# Editing a nanobody against a DUF190 domain-containing protein

The target is a DUF190 domain-containing protein from Nitrospirota: MVYSLKRYFQFKNSAQAGAFLEIANIYGKGRVLGSVVIYEASLEFMVWRKLENLAKMVSECPVRDIDIYKMTSQAGFKAFRKVSQ

The starting nanobody, numbered sequentially rather than by an antibody scheme: QVQLVETGGGLVQPGGSLRLSCAASGFNFKFWAMGWARQVPGKGLEWVSYIDFTGKTKYQSSVKGRFTISRDNAKSTVYLQMNSLKPEDTAVYYCARVLGFGLSFDSTRKGDFWGQGTQVTVSS

A model of the two together, with the target as the first chain:
């Protein structure tokens, strides 16, 4: 069953919010506002549960253990391309 | 810039063992699912194993019980311990970053960045 939700994920800092959003944007659409991720998606229940587990894991990670990267390019999403030959 | 570098391939006799390593950089490794795929001569690319961000694993049926995937988040490294190797395990093995939380083994389309591969040859 797919659930369409608008969620706010609170983190301790923007590095955590960025790290979470980098993965969450694979499944939905979000933006970072300070230490909060404002996120919207239509997902199966188990995918929502995996996002919640990720958010918990990220929020427990000290900022010194999180690298800040520029947003992955559009090419990262093009990796849905076939890899068969 | 995402980079994945495989090492540990080589020539081994049937029944032997090898351990593959994949050093990752350019992303927050500990939050991503990672996988091993292989290109068997004359066949397409197929998933062998993956490990999600919690450490939960899955294996292709042909390697289950013989291969073990693991990760070391402190070293940003994923491993594949291959035991009881068979000639049909001969392939180029690739490390990949898996899009999302891991999936069924129906398609390799879920790998967004790939290493250059390491050759494993199982022969007398």
């Amino acid at each position: 069953m797919v659930y369409s939700l608008k969620r706010y994920f609170q983190f301790k800092n923007s590095a955590q919010a960025g790290a979470f959003l980098e993965i969450a944007n694979i499944y939905g659409k979000g933006r970072v506002l300070g230490s909060v991720v404002i996120y919207e998606a239509s997902l199966e229940f188990m995918v929502w549960r995996k996002l919640e587990n990720l958010a918990k894991m990220v929020s427990e990670c000290p900022v010194r253990d999180i690298d800040i990267y520029k947003m992955t390019s559009q090419a990262g999403f093009k990796a849905f391309r076939k890899v068969s030959q | 810039q995402v980079q994945l570098v495989e090492t540990g391939g080589g020539l081994v006799q049937p029944g032997g063992s090898l351990r593959l390593s994949c050093a990752a950089s350019g992303f927050n490794f500990k939050f991503w699912a990672m996988g091993w795929a292989r290109q068997v001569p004359g066949k397409g690319l197929e998933w062998v194993s993956y490990i999600d961000f919690t450490g939960k694993t899955k294996y292709q049926s042909s390697v289950k019980g013989r291969f073990t995937i693991s990760r070391d988040n402190a070293k940003s490294t994923v491993y594949l311990q291959m035991n009881s190797l068979k000639p049909e395990d001969t392939a180029v093995y690739y490390c990949a970053r898996v899009l999302g939380f891991g999936l069924s083994f129906d398609s390799t389309r879920k790998g967004d960045f790939w290493g250059q591969g390491t050759q494993v040859t199982v022969s007398s």

Every structure and binding outcome here is a computed prediction, not a laboratory measurement.

## Step 1: L99D

Problem: Does the L99D variant hold on to the target more tightly than the starting design?

Solution: Seemingly yes; predicted binding improves, and this becomes the working design. In the binder's CDR3 loop, Leu99 rests against target Ile26, which the smaller, charged Asp99 only grazes. The binder shifts, and its Phe113 meets target Phe77. The local contacts do not explain the gain, which may come from the repositioning.

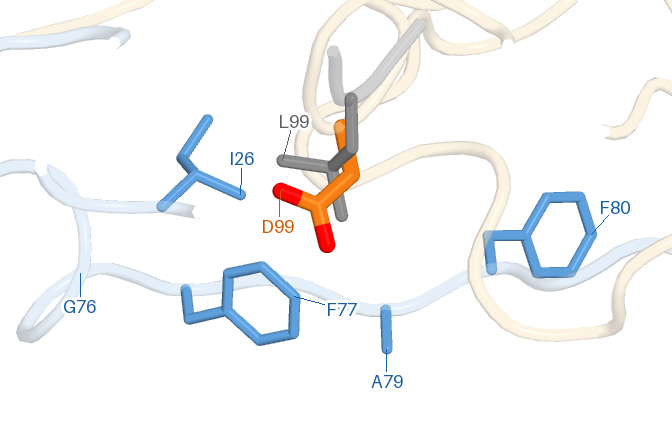
L99D near target Ile26, Phe77 and Phe80, with the old side chain gray, the new one orange and target residues blue. Dashes in these pictures mark polar contacts in a single prediction; some don't hold up in repeat predictions, and the text doesn't count them.

## Step 2: N28T+T54E+D112F

Problem: How would you characterise the binding outcome of N28T+T54E+D112F?

Solution: Improved binding is predicted, and all three edits carry forward. In CDR1, Thr28 keeps Asn28's hydrogen bond to the backbone of target Asp67 but gives up contact with target Ile66. In CDR2, Thr54 has no steady partner, whereas Glu54 forms a salt bridge with target Lys50 and a hydrogen bond with target Asn53. In CDR3, Phe112 loses Asp112's faint contacts.

As the pose adjusts, binder Phe27 gains a backbone hydrogen bond to target Asp67, while binder Lys30 loses its bond to target Asp65. The new charge pair is a plausible benefit, but no edit is tested alone.

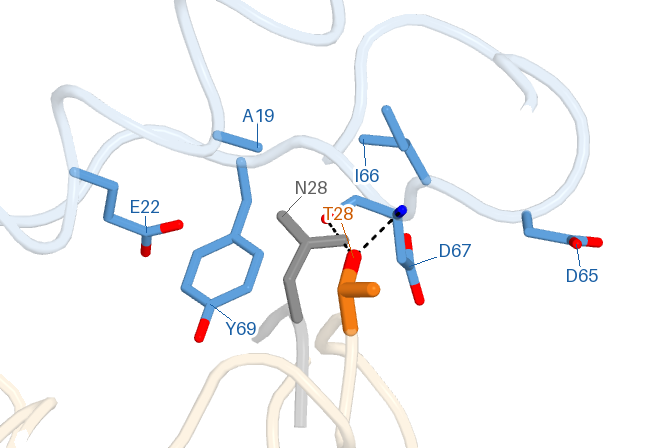
N28T near target Asp65, Ile66, Asp67 and Tyr69.

## Step 3: T108S+F112D

Problem: What does T108S+F112D do to affinity for the target?

Solution: It raises predicted affinity, so the working design takes Ser108 and returns to Asp112. Neither CDR3 position touches the target steadily, before or after. The binder moves, its Asp99 leaving target Tyr27 and its Phe101 leaving target Val47, so the contacts do not account for the improvement.

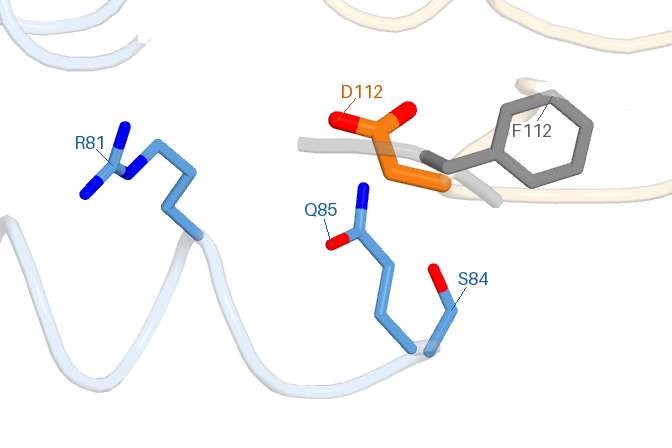
F112D with target Arg81, Ser84 and Gln85.

## Step 4: R97Y

Problem: Your budget covers only variants expected to improve binding. Does R97Y qualify?

Solution: It does not; predicted binding falls sharply, and Arg97 stays. This CDR3 arginine lies near target Lys70, so removing its positive charge might seem helpful. Yet Tyr97 finds no lasting contact, and the pose changes. Arginine may support the shape of the loop, though the interface alone cannot show this.

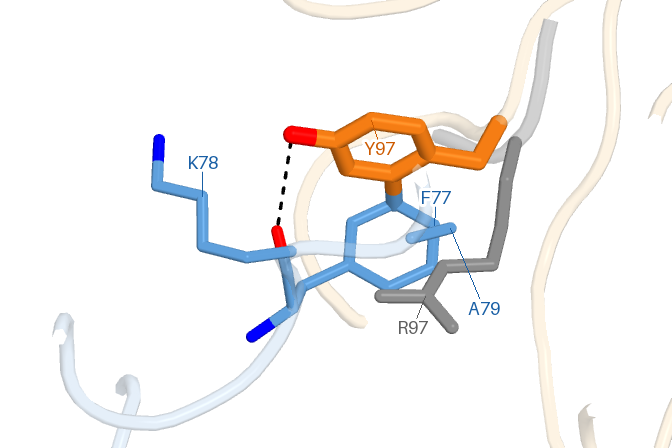
R97Y near target Phe77, Lys78 and Ala79, with the old binder laid onto the new pose.

## Step 5: G100L

Problem: Would G100L hurt how this binder sticks to the target?

Solution: Yes, it is predicted to hurt badly, and the edit is dropped. Gly100 in CDR3 only brushes target Ile26 and Tyr27. Leu100 presses against target Ile23, Tyr27, Lys50 and Leu51 and makes a backbone hydrogen bond to Tyr27. Meanwhile binder Phe101 loses its own bond to that tyrosine and its contacts with target Ile23 and Leu51. Leucine appears to gain its place by displacing its neighbour.

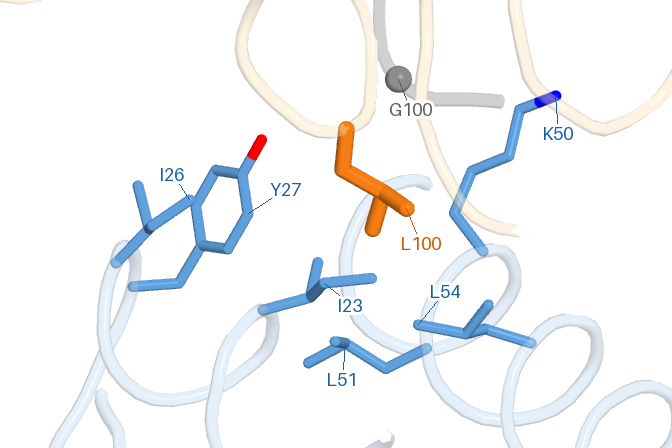
G100L among target Ile23, Tyr27, Lys50 and Leu51.

## Step 6: K30E

Problem: Does K30E give the target a stronger partner than the working design?

Solution: No, a weaker one is predicted, so Lys30 remains. This CDR1 lysine lies against target Cys61, while Glu30 touches target Met57 instead. The binder shifts, and its Phe27 and Thr28 lose their hydrogen bonds to target Asp67. Reversing the charge near the target's acidic Asp65 and Asp67 may push the loop out of position.

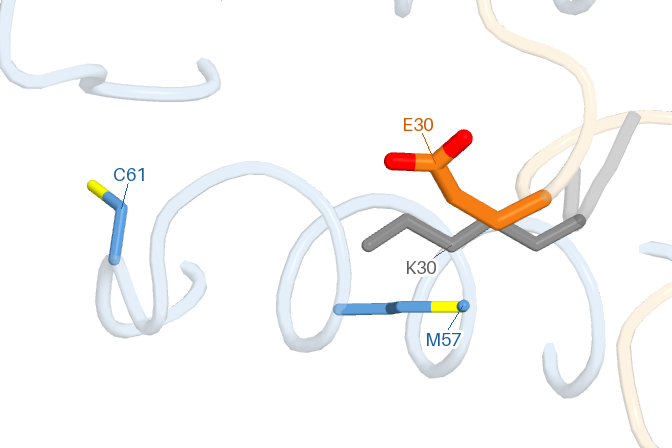
K30E beside target Met57 and Cys61.

## Step 7: F101I

Problem: Does the F101I variant grip the target more tightly?

Solution: Seemingly not; its modelled grip loosens greatly, and Phe101 is kept. This CDR3 ring sits among the target's helical residues Ile23, Tyr27, Lys50, Leu51 and Leu54. Ile101 preserves the backbone hydrogen bond to target Tyr27 but reaches only that residue and Lys50. Binder Phe31 also loses target Leu54. Isoleucine is hydrophobic too, but probably too short and differently shaped to fill the space.

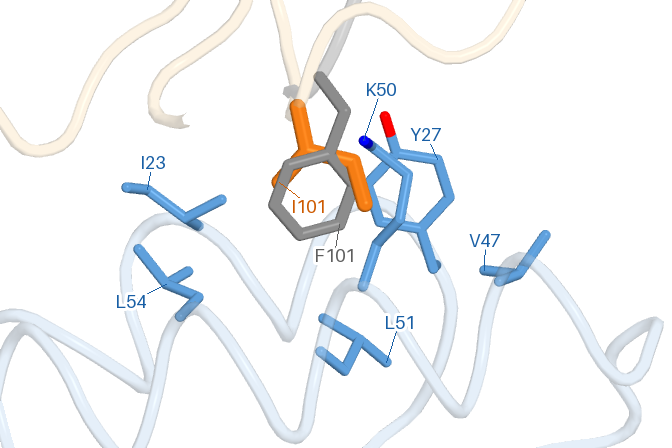
F101I among target Ile23, Tyr27, Lys50, Leu51 and Leu54.

## Step 8: D99L

Problem: What binding outcome do you expect from D99L?

Solution: Predicted binding improves, and Leu99 rejoins the working design. Both side chains touch target Ile26 here, but the binder resettles, bringing its framework residues Leu45 and Trp47 onto target Phe80 and its Phe101 back to target Val47.

Leucine is a natural partner for a nonpolar isoleucine, yet the opposite edit helps in step 1. Binder positions 28, 54 and 108 now differ, so the preference at 99 seems to depend on the surrounding sequence and pose.

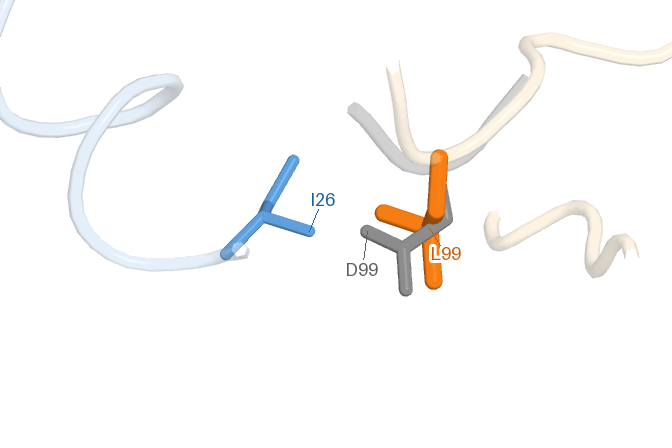
D99L beside target Ile26, with the old binder laid onto the new pose.

## Step 9: F31M

Problem: How does F31M affect affinity for the target?

Solution: It greatly reduces predicted affinity, so Phe31 stays. In CDR1, this ring nestles against target Ala19, Met57, Val58, Cys61 and Ile66. Met31 trades the last two for target Ile23 and Leu54. The binder shifts, losing its Phe27 hydrogen bond to target Asp67 and the contacts of its Leu45 and Trp47 with target Phe80. A rigid ring may fix the binder's orientation better than flexible methionine.

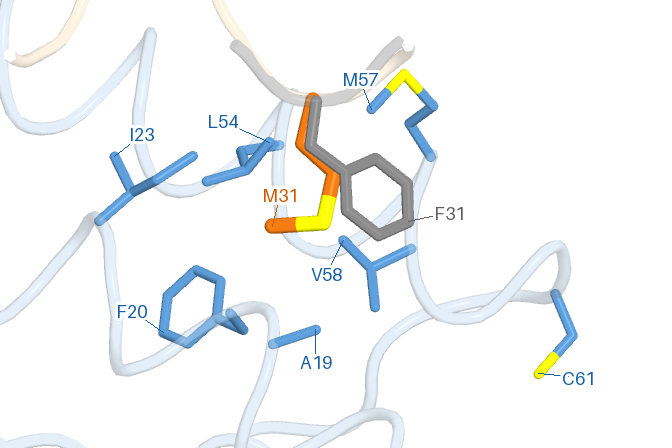
F31M among target Ala19, Ile23, Leu54, Met57, Val58 and Cys61.

## Step 10: F101R

Problem: If only predicted improvements earn a place, does F101R qualify?

Solution: No; computed binding drops steeply, and the working design stands. The variant cannot be placed reliably on the target, so its contacts are unknown. Binder Phe101 occupies a largely nonpolar pocket bordered by target Lys50, where burying a positive charge is likely to be costly.

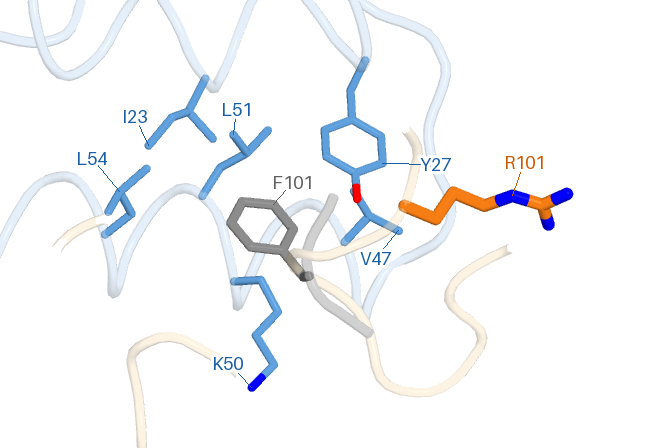
F101R laid onto the earlier design's pose, with target Ile23, Tyr27, Val47, Lys50, Leu51 and Leu54.

## Step 11: L103Y+F113N

Problem: Would L103Y+F113N harm the binder's hold on the target?

Solution: Yes, it is predicted to, and neither edit is kept. In CDR3, Leu103 leans on target Val47 and Lys50, while Phe113 covers target loop residues Ser73, Gln74 and Ala75. The bulkier Tyr103 has no stable contact, and the small, polar Asn113 merely skims target Thr72. Either loss of packing could be responsible.

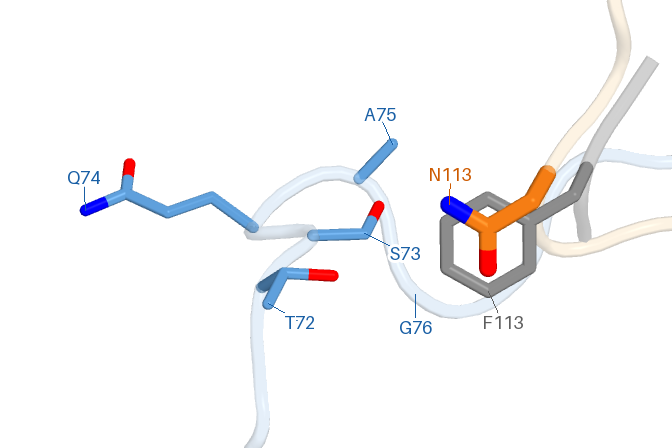
F113N along the target stretch from Thr72 to Gly76.

## Step 12: G26H+F27R

Problem: Is G26H+F27R a stronger partner for the target than the working design?

Solution: No, it is predicted to be far weaker and is set aside. In the working design, binder Gly26 lightly touches target Asp67, to which the backbone of binder Phe27 hydrogen-bonds. The variant yields no trustworthy pose for comparison. Arginine could in principle make the same backbone bond, so these edits may instead disturb the shape of CDR1.

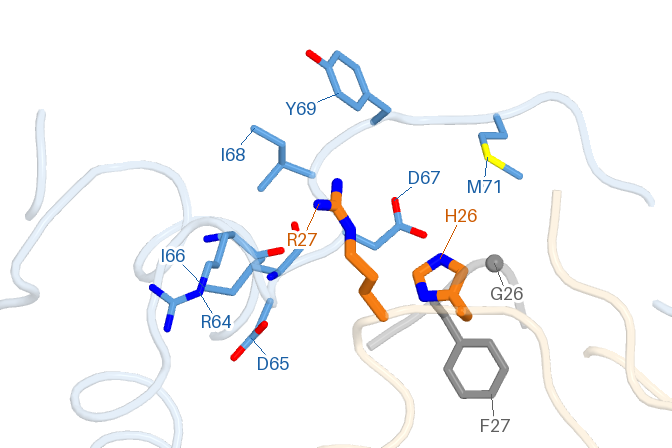
G26H+F27R laid onto the earlier design's pose, near target Asp65, Asp67 and Tyr69.

## Step 13: F27N+L103D+F113H

Problem: Does the F27N+L103D+F113H variant hold the target more firmly?

Solution: Seemingly not; its predicted hold is much looser, and none of the edits carries forward. Polar side chains replace three hydrophobic ones in the binder: Phe27 by target Asp67, Leu103 on target Val47 and Lys50, and Phe113 on the target loop around Gln74. Losing so much nonpolar surface is a plausible cause, but the pose is too uncertain to read and no single edit can be blamed.

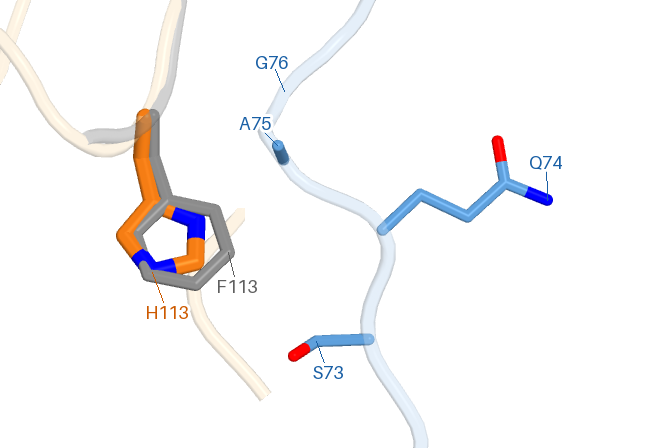
F113H laid onto the earlier design's pose, beside target Ser73, Gln74, Ala75 and Gly76.

## Step 14: F101S

Problem: How would you describe the effect of F101S on binding?

Solution: Severely impaired binding is predicted, and Phe101 is retained. Ser101 makes only glancing contact with target Ile23 and Tyr27 and loses the backbone hydrogen bond. Binder Leu103 moves from target Val47 toward Tyr27 and Leu51, apparently without making up for the missing ring. As with isoleucine, the likely trouble is an underfilled pocket.

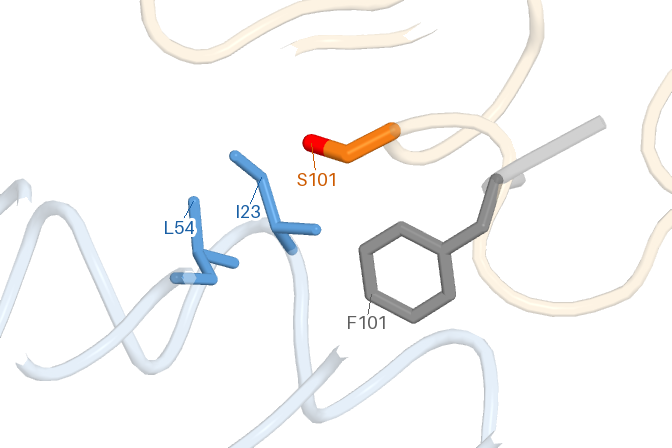
F101S near target Ile23 and Leu54, with the old binder laid onto the new pose.

## Step 15: G100F

Problem: You can afford only variants with better predicted binding. Does G100F make the cut?

Solution: It does not; modelled binding goes far down, so Gly100 stays. Phe100 adds a backbone hydrogen bond to target Tyr27, but its ring finds no steady packing. Binder Val2 gains target Tyr69, while binder Leu103 comes away from target Val47 and Lys50. As with leucine, a side chain here seems to unsettle other contacts.

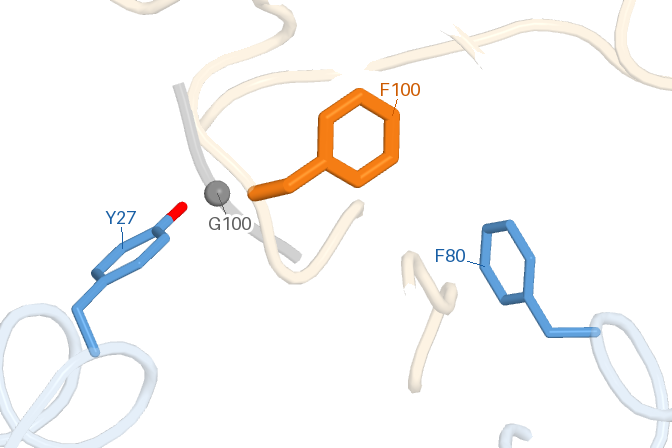
G100F with target Tyr27 and Phe80.

## Step 16: T28A+F101W

Problem: Would T28A+F101W hurt the binder's attachment to the target?

Solution: Yes, the predicted loss is large, and both edits are discarded. Binder Trp101 keeps most of the phenylalanine's contacts, missing only target Val47. Binder Ala28 has no hydroxyl and loses the hydrogen bond to target Asp67. Elsewhere in CDR1, Phe27 also lets go of Asp67, Lys30 moves from target Cys61 to Met57, and Phe31 loses target Ala19. The missing hydroxyl, the larger ring or both could be at fault.

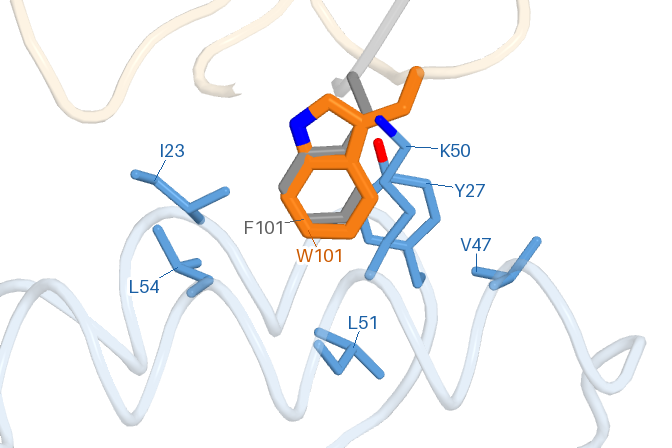
F101W among target Ile23, Tyr27, Val47, Lys50, Leu51 and Leu54.

## Step 17: G100D

Problem: What happens to affinity with G100D?

Solution: Predicted affinity falls, and the working design is unchanged. Binder Asp100 gains a backbone hydrogen bond to target Tyr27, but the pose moves. Framework residues Leu45 and Trp47 lose target Phe80, and binder Trp114 loses target Lys78. Aliphatic, aromatic and acidic replacements all fare worse, which suggests that glycine's small size or backbone freedom is what matters.

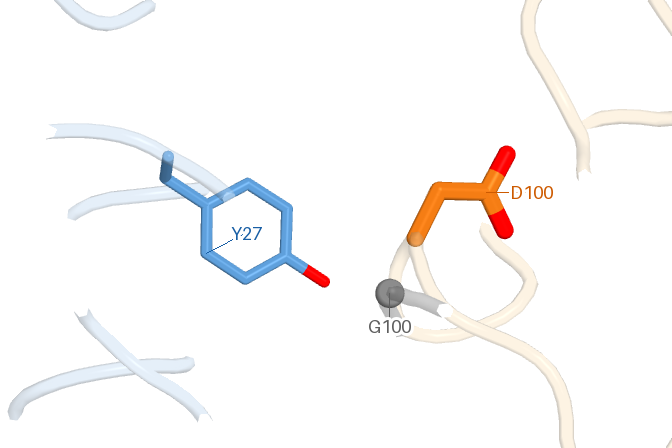
G100D beside target Tyr27.

## Step 18: G26W

Problem: Does G26W offer the target a stronger partner than the working design?

Solution: No, a roughly equivalent one is predicted, so Gly26 remains. Where this CDR1 glycine just reaches target Asp67, Trp26 lies against target Tyr69. The binder also shifts, parting its Trp47 from target Phe80 and its Trp114 from target Lys78. The gain and losses may cancel. Tolerance of a large residue here casts suspicion on F27R in step 12, although G26H is never tested alone.

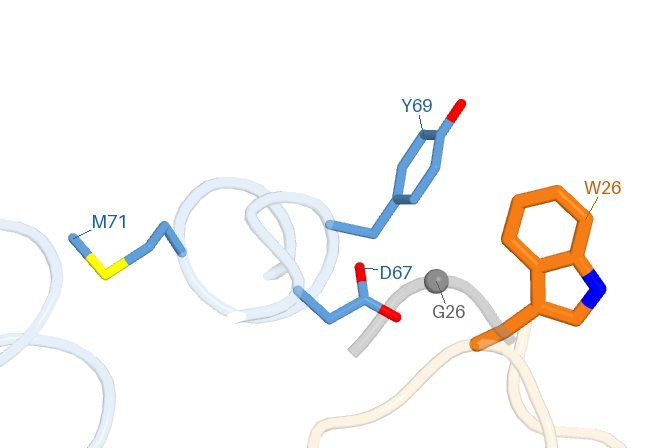
G26W near target Asp67, Tyr69 and Met71.

## The final design and what the target wants

The best design overall is the working design from step 8: QVQLVETGGGLVQPGGSLRLSCAASGFTFKFWAMGWARQVPGKGLEWVSYIDFEGKTKYQSSVKGRFTISRDNAKSTVYLQMNSLKPEDTAVYYCARVLGFGLSFDSSRKGDFWGQGTQVTVSS

It differs from the start by N28T+T54E+T108S and is predicted to bind far better, with a confidently modelled interface.

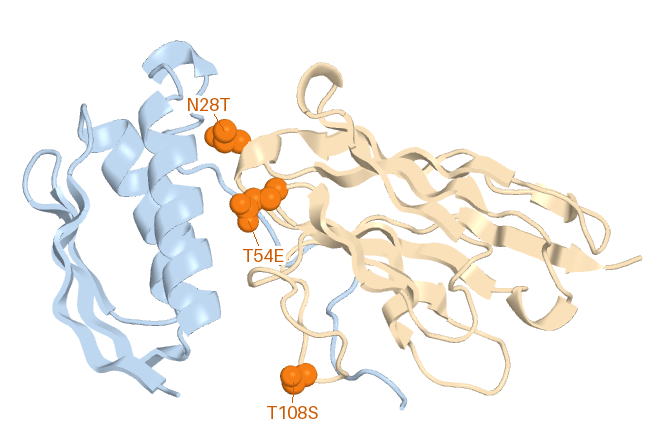
The whole final complex, with the target pale blue, the binder pale orange and side chains that differ from the start as orange spheres.

The predictions favor two phenylalanine anchors on the target's helices. Binder Phe101 fills the pocket formed by target Ile23, Tyr27, Val47, Lys50, Leu51 and Leu54, while binder Phe31 covers the patch around target Ala19, Met57 and Val58. Binder Trp32, Phe53, Leu99 and Leu103 extend this nonpolar surface, though the preference at 99 varies with context. Further out, binder Phe113 lies along target Ser73 to Ala75, and framework residues Leu45, Trp47 and Trp114 gather at target Phe80.

Around this core, the favored design places acidic binder residues Asp52 and Glu54 against target Lys50, and hydrogen-bonds its Phe27 backbone and Thr28 to target Asp67. The separate worth of these polar contacts is untested. Single edits give firmer support for keeping the binder's Gly100, Lys30 and Arg97.

The predictions argue against smaller or charged residues at binder position 101, methionine at 31, an added side chain at 100, a reversed charge at 30 and tyrosine at 97. They also disfavor making positions 103 and 113 more polar together. Above all, they favor keeping both phenylalanine anchors seated over adding new contacts that displace existing ones.